Interviewer: An isoleucine on a loop of YceD, a gammaproteobacterial protein, meets two helices of our starting minibinder. Here are the sequences.

Target: MSDPLPEFIEVDRFAAKGGHLEGGYAVAGLKRLEQMVAEPAGDIRFALNFRRDDEGRSRISGEIQGEVVLTCQRCLRRYRQALAGTVDLTALADERRLTDIPGDSEPLLTDGQPVRLADLVEDEAILALPIVALHPQCSPPEHDRSGGSEESPFAVLKRNR

Starting binder: QDYFDEAREEVLDFARRFREEDEPFRRFVARLLGLIDDAEARGASRREALRLLRIARRLFKQRAR

A model of the two together, with the target as the first chain:
């Protein structure tokens, strides 16, 4: 039974036994991701498989999926942004081996230490963020049907870059 | 050179190539540079620095396709 997620993963041990982990983290509490989103709502789900490759390297593959709340840069309303990403990592204890990574994999430097699972998932979520957040069908705020109901145009201008 | 410097250089090089992008792009770049600077100032591990470098390099993948 593995209902609770481990906080730390000994990657080589999980890879040796072909381990599988899946679960989720609330965005609230993923501190780096929180800095990149509009509010700490939503969650990031993941499914990861651990294996040893023919070269004896520990590999992590899988997916992340989730939703975050971003501010649309066109209409300035908050919206839910779906996130999805593919995980393909090769764990390395020795950073001098960074060039030995399979061509379609990314390095995960462990320094011989357990890896915090939440940090790994948070990295992949940050990588899945759109560079410019735009929800699909938005109009600029000046096209609102109630354009005369703006509270303070000067406050908006003062907050502008 | 360490991974923080490499990550910073990747983000700056990316930003220079796309400097005519609108303000939301520049804000995203500024936030990412802030994450890198903050992590370095707190003495984050080389593991964390490499993760930031991965994020920086992904920016080119997203824009180069």
């Amino acid at each position: 039974m593995s209902d609770p997620l481990p906080e730390f993963i000994e990657v080589d041990r999980f890879a040796a036994k072909g381990g599988h982990l899946e679960g989720g983290y609330a965005v609230a509490g993923l501190k780096r991701l929180e800095q990149m989103v509009a509010e700490p709502a939503g969650d990031i789900r993941f499914a990861l498989n651990f294996r040893r490759d023919d070269e004896g390297r520990s590999r992590i593959s899988g997916e992340i999926q989730g939703e975050v709340v971003l501010t649309c840069q066109r209409c300035l309303r908050r919206y839910r942004q779906a996130l999805a990403g593919t995980v393909d990592l090769t764990a390395l204890a020795d950073e001098r081996r960074l060039t030995d990574i399979p061509g379609d994999s990314e390095p995960l430097l462990t320094d011989g230490q357990p890896v915090r699972l939440a940090d790994l998932v948070e990295d992949e979520a940050i990588l899945a963020l759109p560079i410019v957040a735009l929800h699909p069908q938005c109009s600029p705020p000046e096209h609102d049907r109630s354009g005369g109901s703006e509270e303070s145009p000067f406050a908006v201008l003062k907050r502008n870059r | 050179q360490d991974y923080f410097d490499e990550a910073r250089e990747e983000v700056l090089d990316f930003a220079r190539r796309f400097r005519e992008e609108d303000e939301p792009f520049r804000r995203f770049v500024a936030r990412l540079l802030g994450l890198i600077d903050d992590a370095e100032a707190r003495g984050a591990s080389r593991r964390e620095a490499l993760r930031l470098l991965r994020i920086a390099r992904r920016l080119f993948k997203q824009r180069a396709r």

What surrounds that isoleucine?

Designer: Near the target's Ile131 lie the hydrophobic Met36, Leu127 and Val132. Elsewhere, its Leu109 sits among acidic residues such as Glu95, Glu106 and Asp111. All structures and outcomes here are computed, not measured. Each trial replaces binder residues in the reference, the best design so far.

Interviewer: True or false: R47E changes binding very little.

Designer: False; predicted binding deteriorates. Arg47, in binder helix 3, hydrogen-bonds to the target backbone at Leu109, Thr110 and Pro114. Glutamate cannot donate those bonds, which may be why no reliable pose emerges.

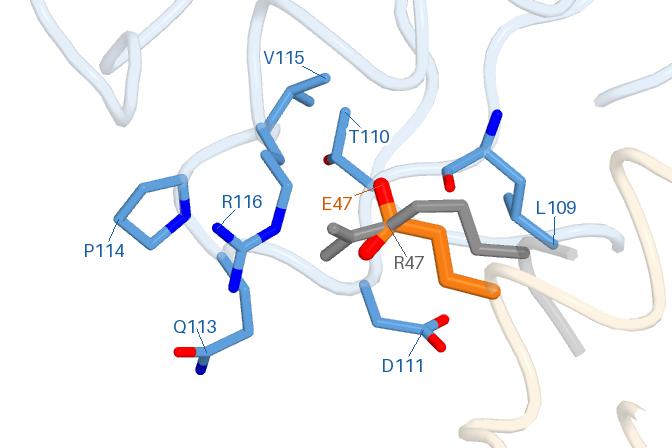
R47E beside target Leu109, Thr110 and Pro114, with the old side chain gray, the new orange and the target blue. The close-ups each come from a single predicted structure, whose polar contacts are dashed; the text counts only contacts that most of the models share.

Interviewer: Would swapping in F14M be an upgrade?

Designer: No, a predicted downgrade. Phe14, in helix 1, only grazes target Ile131, which hardly explains why the pose becomes uncertain with methionine.

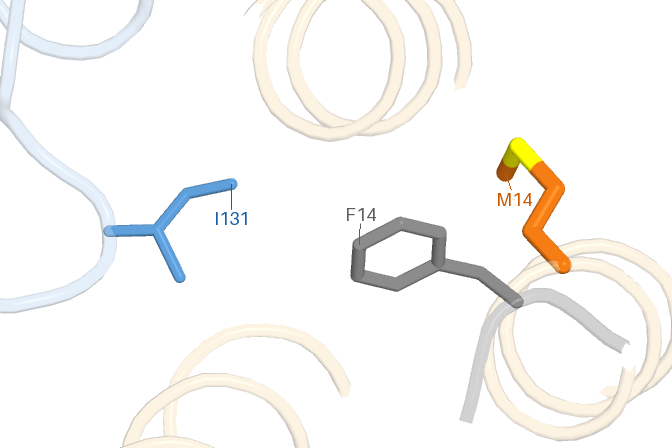
F14M laid onto the earlier pose, near target Ile131.

Interviewer: Would S45T make a poorer binder?

Designer: Yes, a poorer one in the model, with no dependable pose. Ser45 sits in a binder loop without steady target contact, so the interface offers no explanation.

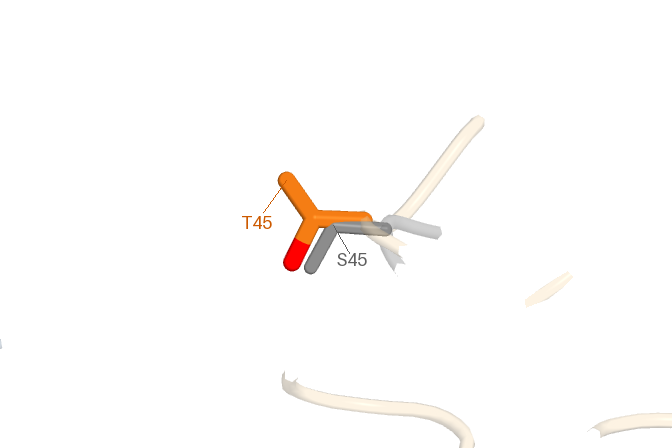
S45T, with no target residue close enough to draw.

Interviewer: Is R46D bad news for binding?

Designer: No, the predicted news is neutral. Arg46, in helix 3, forms salt bridges with target Glu95 and Asp111. Aspartate holds no steady contact and the pose shifts, so those bridges seem dispensable. The reference stays.

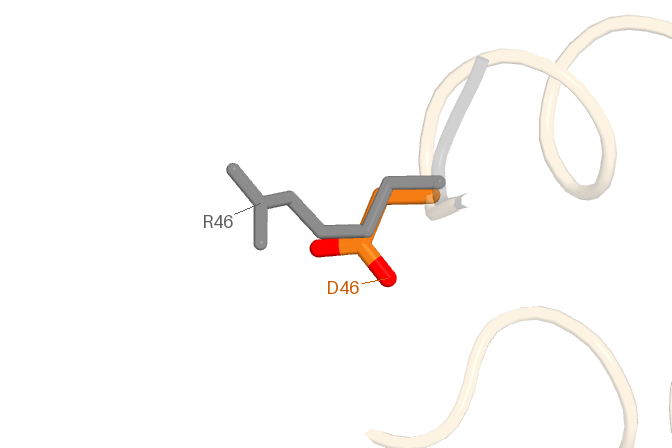
R46D, with the old binder laid onto the new pose and no target residue close enough to draw.

Interviewer: With Y3F, is the binder stronger or weaker?

Designer: Weaker, by prediction. Tyr3, in helix 1, hydrogen-bonds to target Glu95. Phenylalanine lacks the hydroxyl, a plausible reason that it finds no convincing pose.

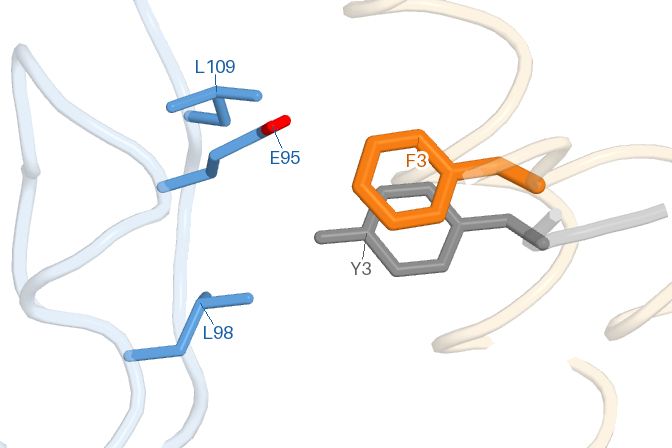
Y3F beside target Glu95, Leu98 and Leu109.

Interviewer: Does binding survive R27H/R47I/R51Y intact?

Designer: No, predicted binding weakens. In the reference, Arg27 of helix 2 hydrogen-bonds to target Gln73, Arg47 grips the target backbone, and Arg51 of helix 3 pairs with target Asp123. With all three gone the pose is unresolved, and blame cannot be assigned.

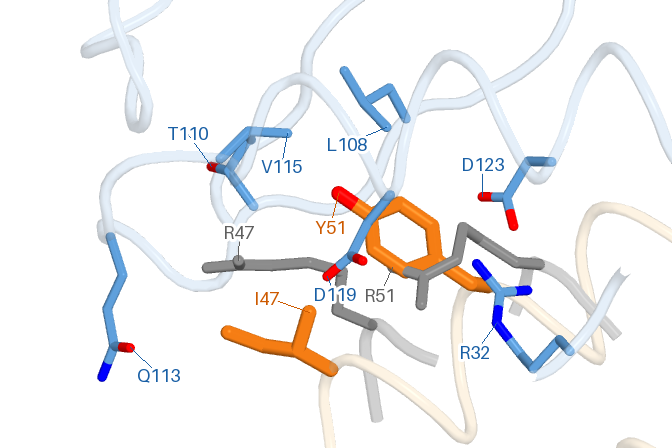
R51Y and R47I near target Arg32, Thr110 and Asp123.

Interviewer: True or false: R51K makes little difference.

Designer: False; computed binding deteriorates. Arg51 bridges to target Asp123 despite the like charge of target Arg32 nearby. Lysine keeps the charge but yields no trustworthy pose, suggesting that arginine's reach or broad hydrogen-bonding tip matters.

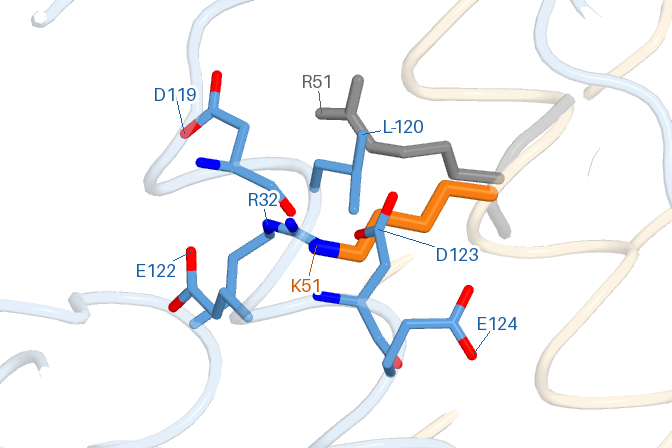
R51K laid onto the earlier pose, near target Arg32, Asp119 and Asp123.

Interviewer: Would Y3F/R27K/F28A be an upgrade?

Designer: No, a modelled downgrade, with the placement uncertain. It alters the partners of target Glu95 and Gln73 and removes the Phe28 ring, which rests on target Met36 and Ile131. Y3F is already unfavorable alone, so we learn little about the others.

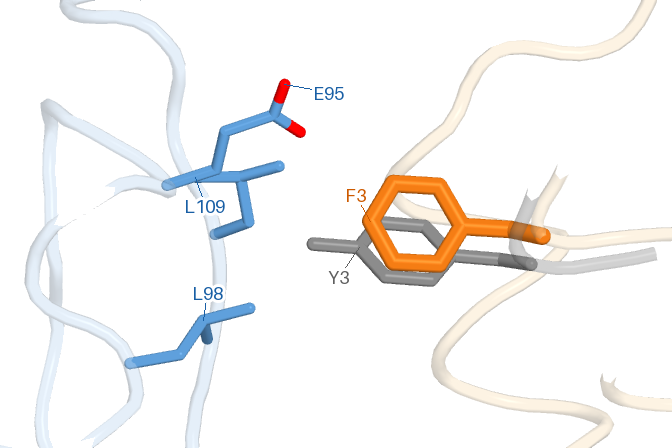
Y3F laid onto the earlier pose, near target Glu95, Leu98 and Leu109.

Interviewer: Suppose F25Y were present. A poorer binder?

Designer: No, a far better one in the prediction. Phe25, in helix 2, lies against target Ile131; tyrosine keeps that contact and reaches Val132 too. Fuller coverage of this hydrophobic loop probably helps. This becomes the reference.

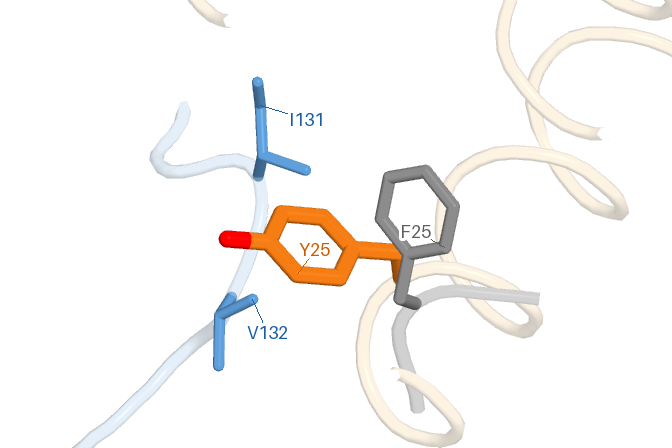
F25Y beside target Ile131 and Val132.

Interviewer: Is L50F bad news?

Designer: No, good news: predicted binding rises. Leu50, in helix 3, touches target Leu98 and Leu109. The larger ring adds Pro107, apparently filling that nonpolar patch better, while neighboring arginines rearrange their contacts. Phe50 is carried forward.

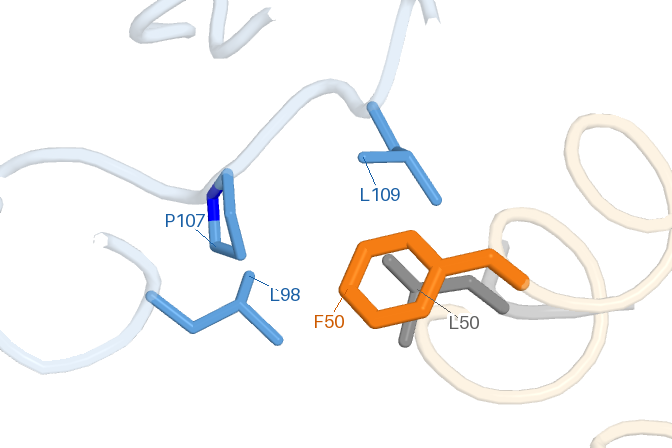
L50F beside target Leu98, Pro107 and Leu109.

Interviewer: Stronger or weaker with R46F/L52I?

Designer: Much weaker, as modelled, with no credible pose. Arg46 gives up its bridges to target Glu95 and Asp111, while Leu52 only brushes target Arg32. Since R46D is tolerated, lost bridges alone seem insufficient; the ring or the isoleucine could be responsible.

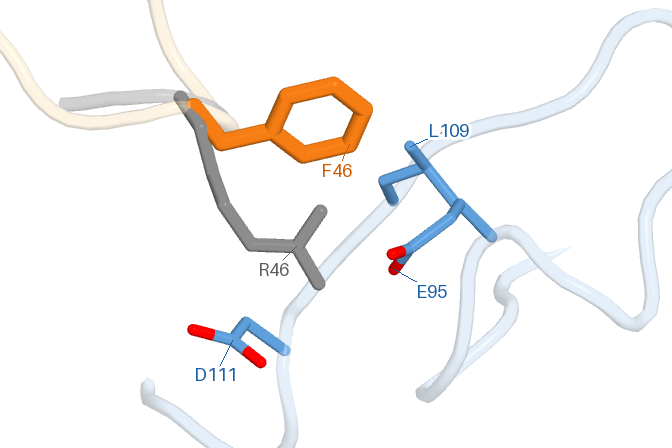
R46F near target Glu95, Leu109 and Asp111.

Interviewer: Does binding survive F28Y/R46Y?

Designer: No, predicted binding weakens sharply and the pose is undetermined. Phe28 now nestles among target Met36, Leu129, Pro130 and Ile131, where a hydroxyl might fit badly. But binder position 46 again receives a ring, so the causes are inseparable.

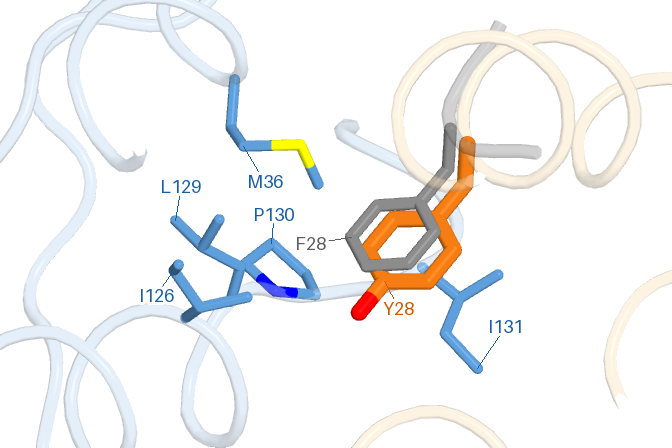
F28Y among target Met36, Leu129, Pro130 and Ile131.

Interviewer: True or false: Y3Q/R47E changes little.

Designer: False; predicted binding deteriorates greatly. Gln3 keeps the hydrogen bond to target Glu95. Glu47 retains target Thr110 and Asp111 but loses Leu109 and Gln113. An acid beside Asp111 could be repelled, consistent with R47E alone, though Gln3 may contribute.

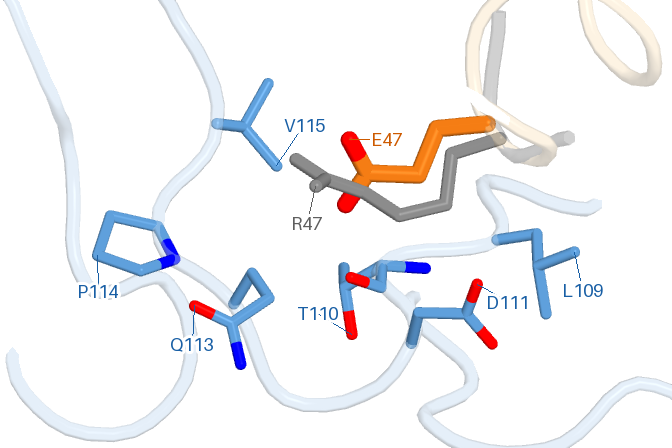
R47E near target Leu109, Thr110, Asp111 and Gln113.

Interviewer: Would R31K/R47P be an upgrade?

Designer: Yes, a predicted upgrade, and the new reference. Lys31, in helix 2, stays against target Met36 but loses arginine's bond to its backbone. Pro47 touches Thr110 and Asp111 as Glu47 does, but without the charge, and may suit the start of helix 3. Binder Tyr3 and Arg54 also gain contacts with target Leu109 and Leu89, respectively. Neither replacement earns sole credit.

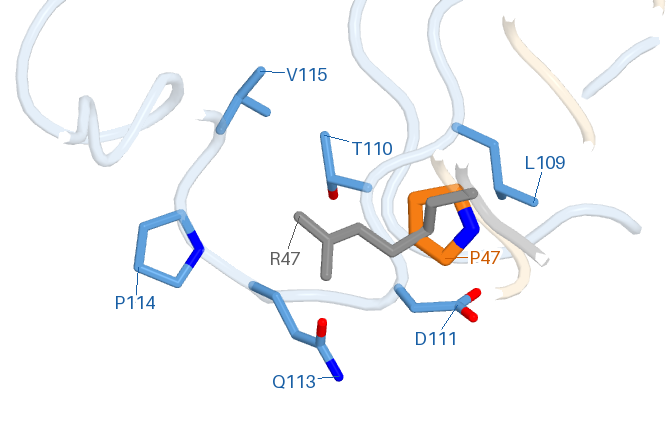
R47P near target Leu109, Thr110 and Asp111.

Interviewer: Would Y25D make a poorer binder?

Designer: Yes, poorer by prediction. Tyr25 covers target Ile131 and Val132, whereas aspartate leaves just a backbone hydrogen bond to Gln73. That seems meager compensation for the ring.

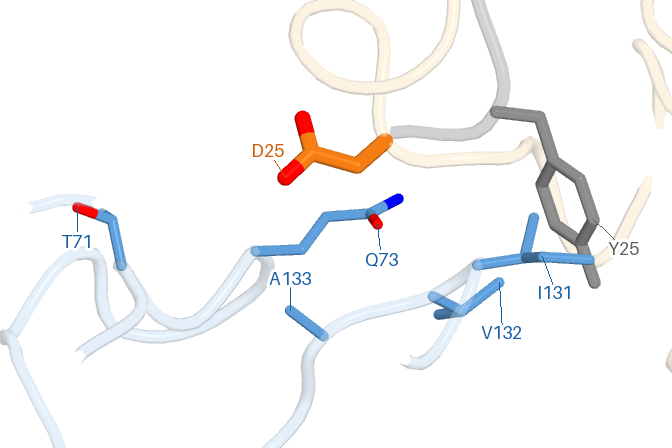
Y25D near target Gln73, Ile131 and Val132.

Interviewer: Is P24A bad news?

Designer: No, it is neutral in the model. Alanine touches target Gln73 and Val132 just as proline does, so either small residue appears adequate here in helix 2. The reference keeps Pro24.

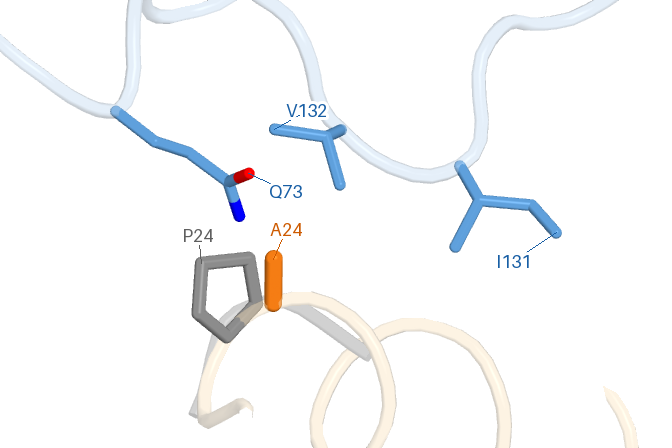
P24A near target Gln73, Ile131 and Val132.

Interviewer: Stronger or weaker with F28E?

Designer: Far weaker, by prediction. Glutamate keeps target Ile131 but loses Met36, and helix 3 sheds contacts with target Leu89, Glu106 and Asp123. Placing a charge in this hydrophobic patch is probably costly.

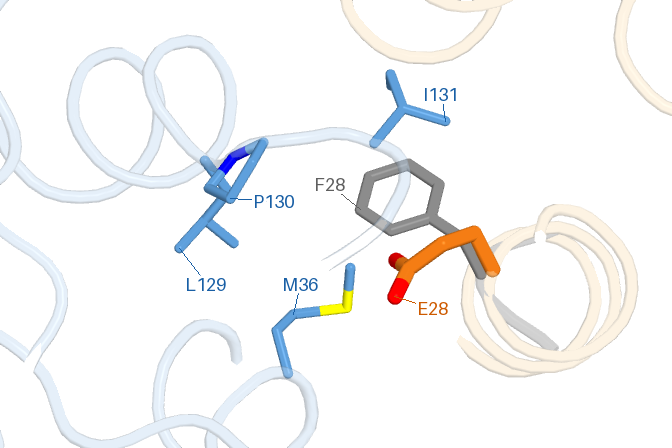
F28E among target Met36, Leu129, Pro130 and Ile131.

Interviewer: Does binding survive R19E/D22P/F28H intact?

Designer: Yes, and it is predicted to improve, so all three are kept. Binder positions 19, in a loop, and 22, in helix 2, have no steady target contact before or after. His28 keeps target Ile131 and loses Met36, which binder Leu32 picks up, while Pro24 stops packing against target Gln73. Unlike glutamate, histidine offers a mostly neutral ring, but the gain cannot be pinned on it.

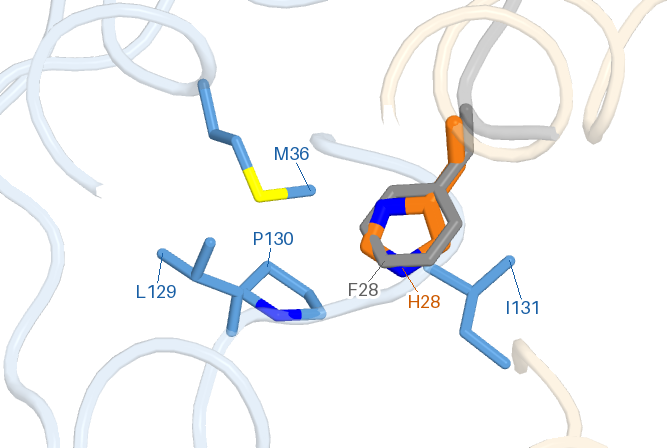
F28H among target Met36, Leu129, Pro130 and Ile131.

Interviewer: Which design is best overall?

Designer: That last one, carrying R19E/D22P/F25Y/F28H/R31K/R47P/L50F. It has a confidently modelled interface and is predicted to bind far better than the start.

Final binder: QDYFDEAREEVLDFARRFEEEPEPYRRHVAKLLGLIDDAEARGASRPEAFRLLRIARRLFKQRAR

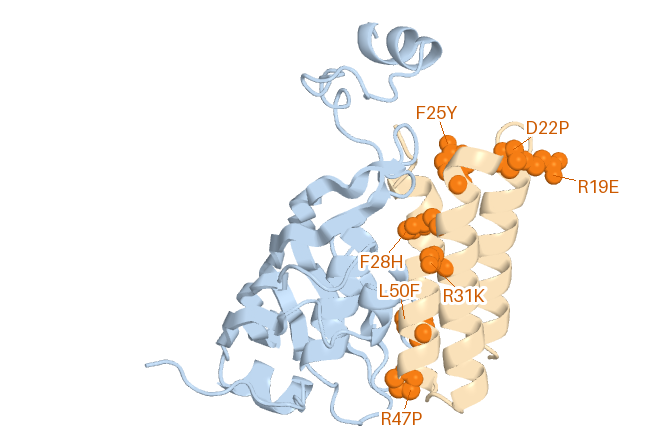
The final complex, target pale blue and binder pale orange, with side chains that differ from the start as orange spheres.

Interviewer: So what does this target want?

Designer: The predictions favor aromatic coverage of its hydrophobic patches: binder Tyr25 over target Ile131 and Val132, and Phe50 over Leu98, Pro107 and Leu109. Binder Phe14, Leu59 and a histidine or phenylalanine at 28 also meet Ile131, while Ile55 covers target Ile126 and Leu127.

For the target's acids, they favor Tyr3 bonding to Glu95 and arginine rather than lysine at binder position 51, facing Asp119 and Asp123. Binder Arg54 and Arg58 add salt bridges, though neither is tested. Position 47 accepts proline, at least alongside Lys31.

They disfavor acids at binder positions 25, 28 and 47, and the seemingly mild Y3F, F14M and S45T. Rings at 46 are suspect, although they appear only in combinations.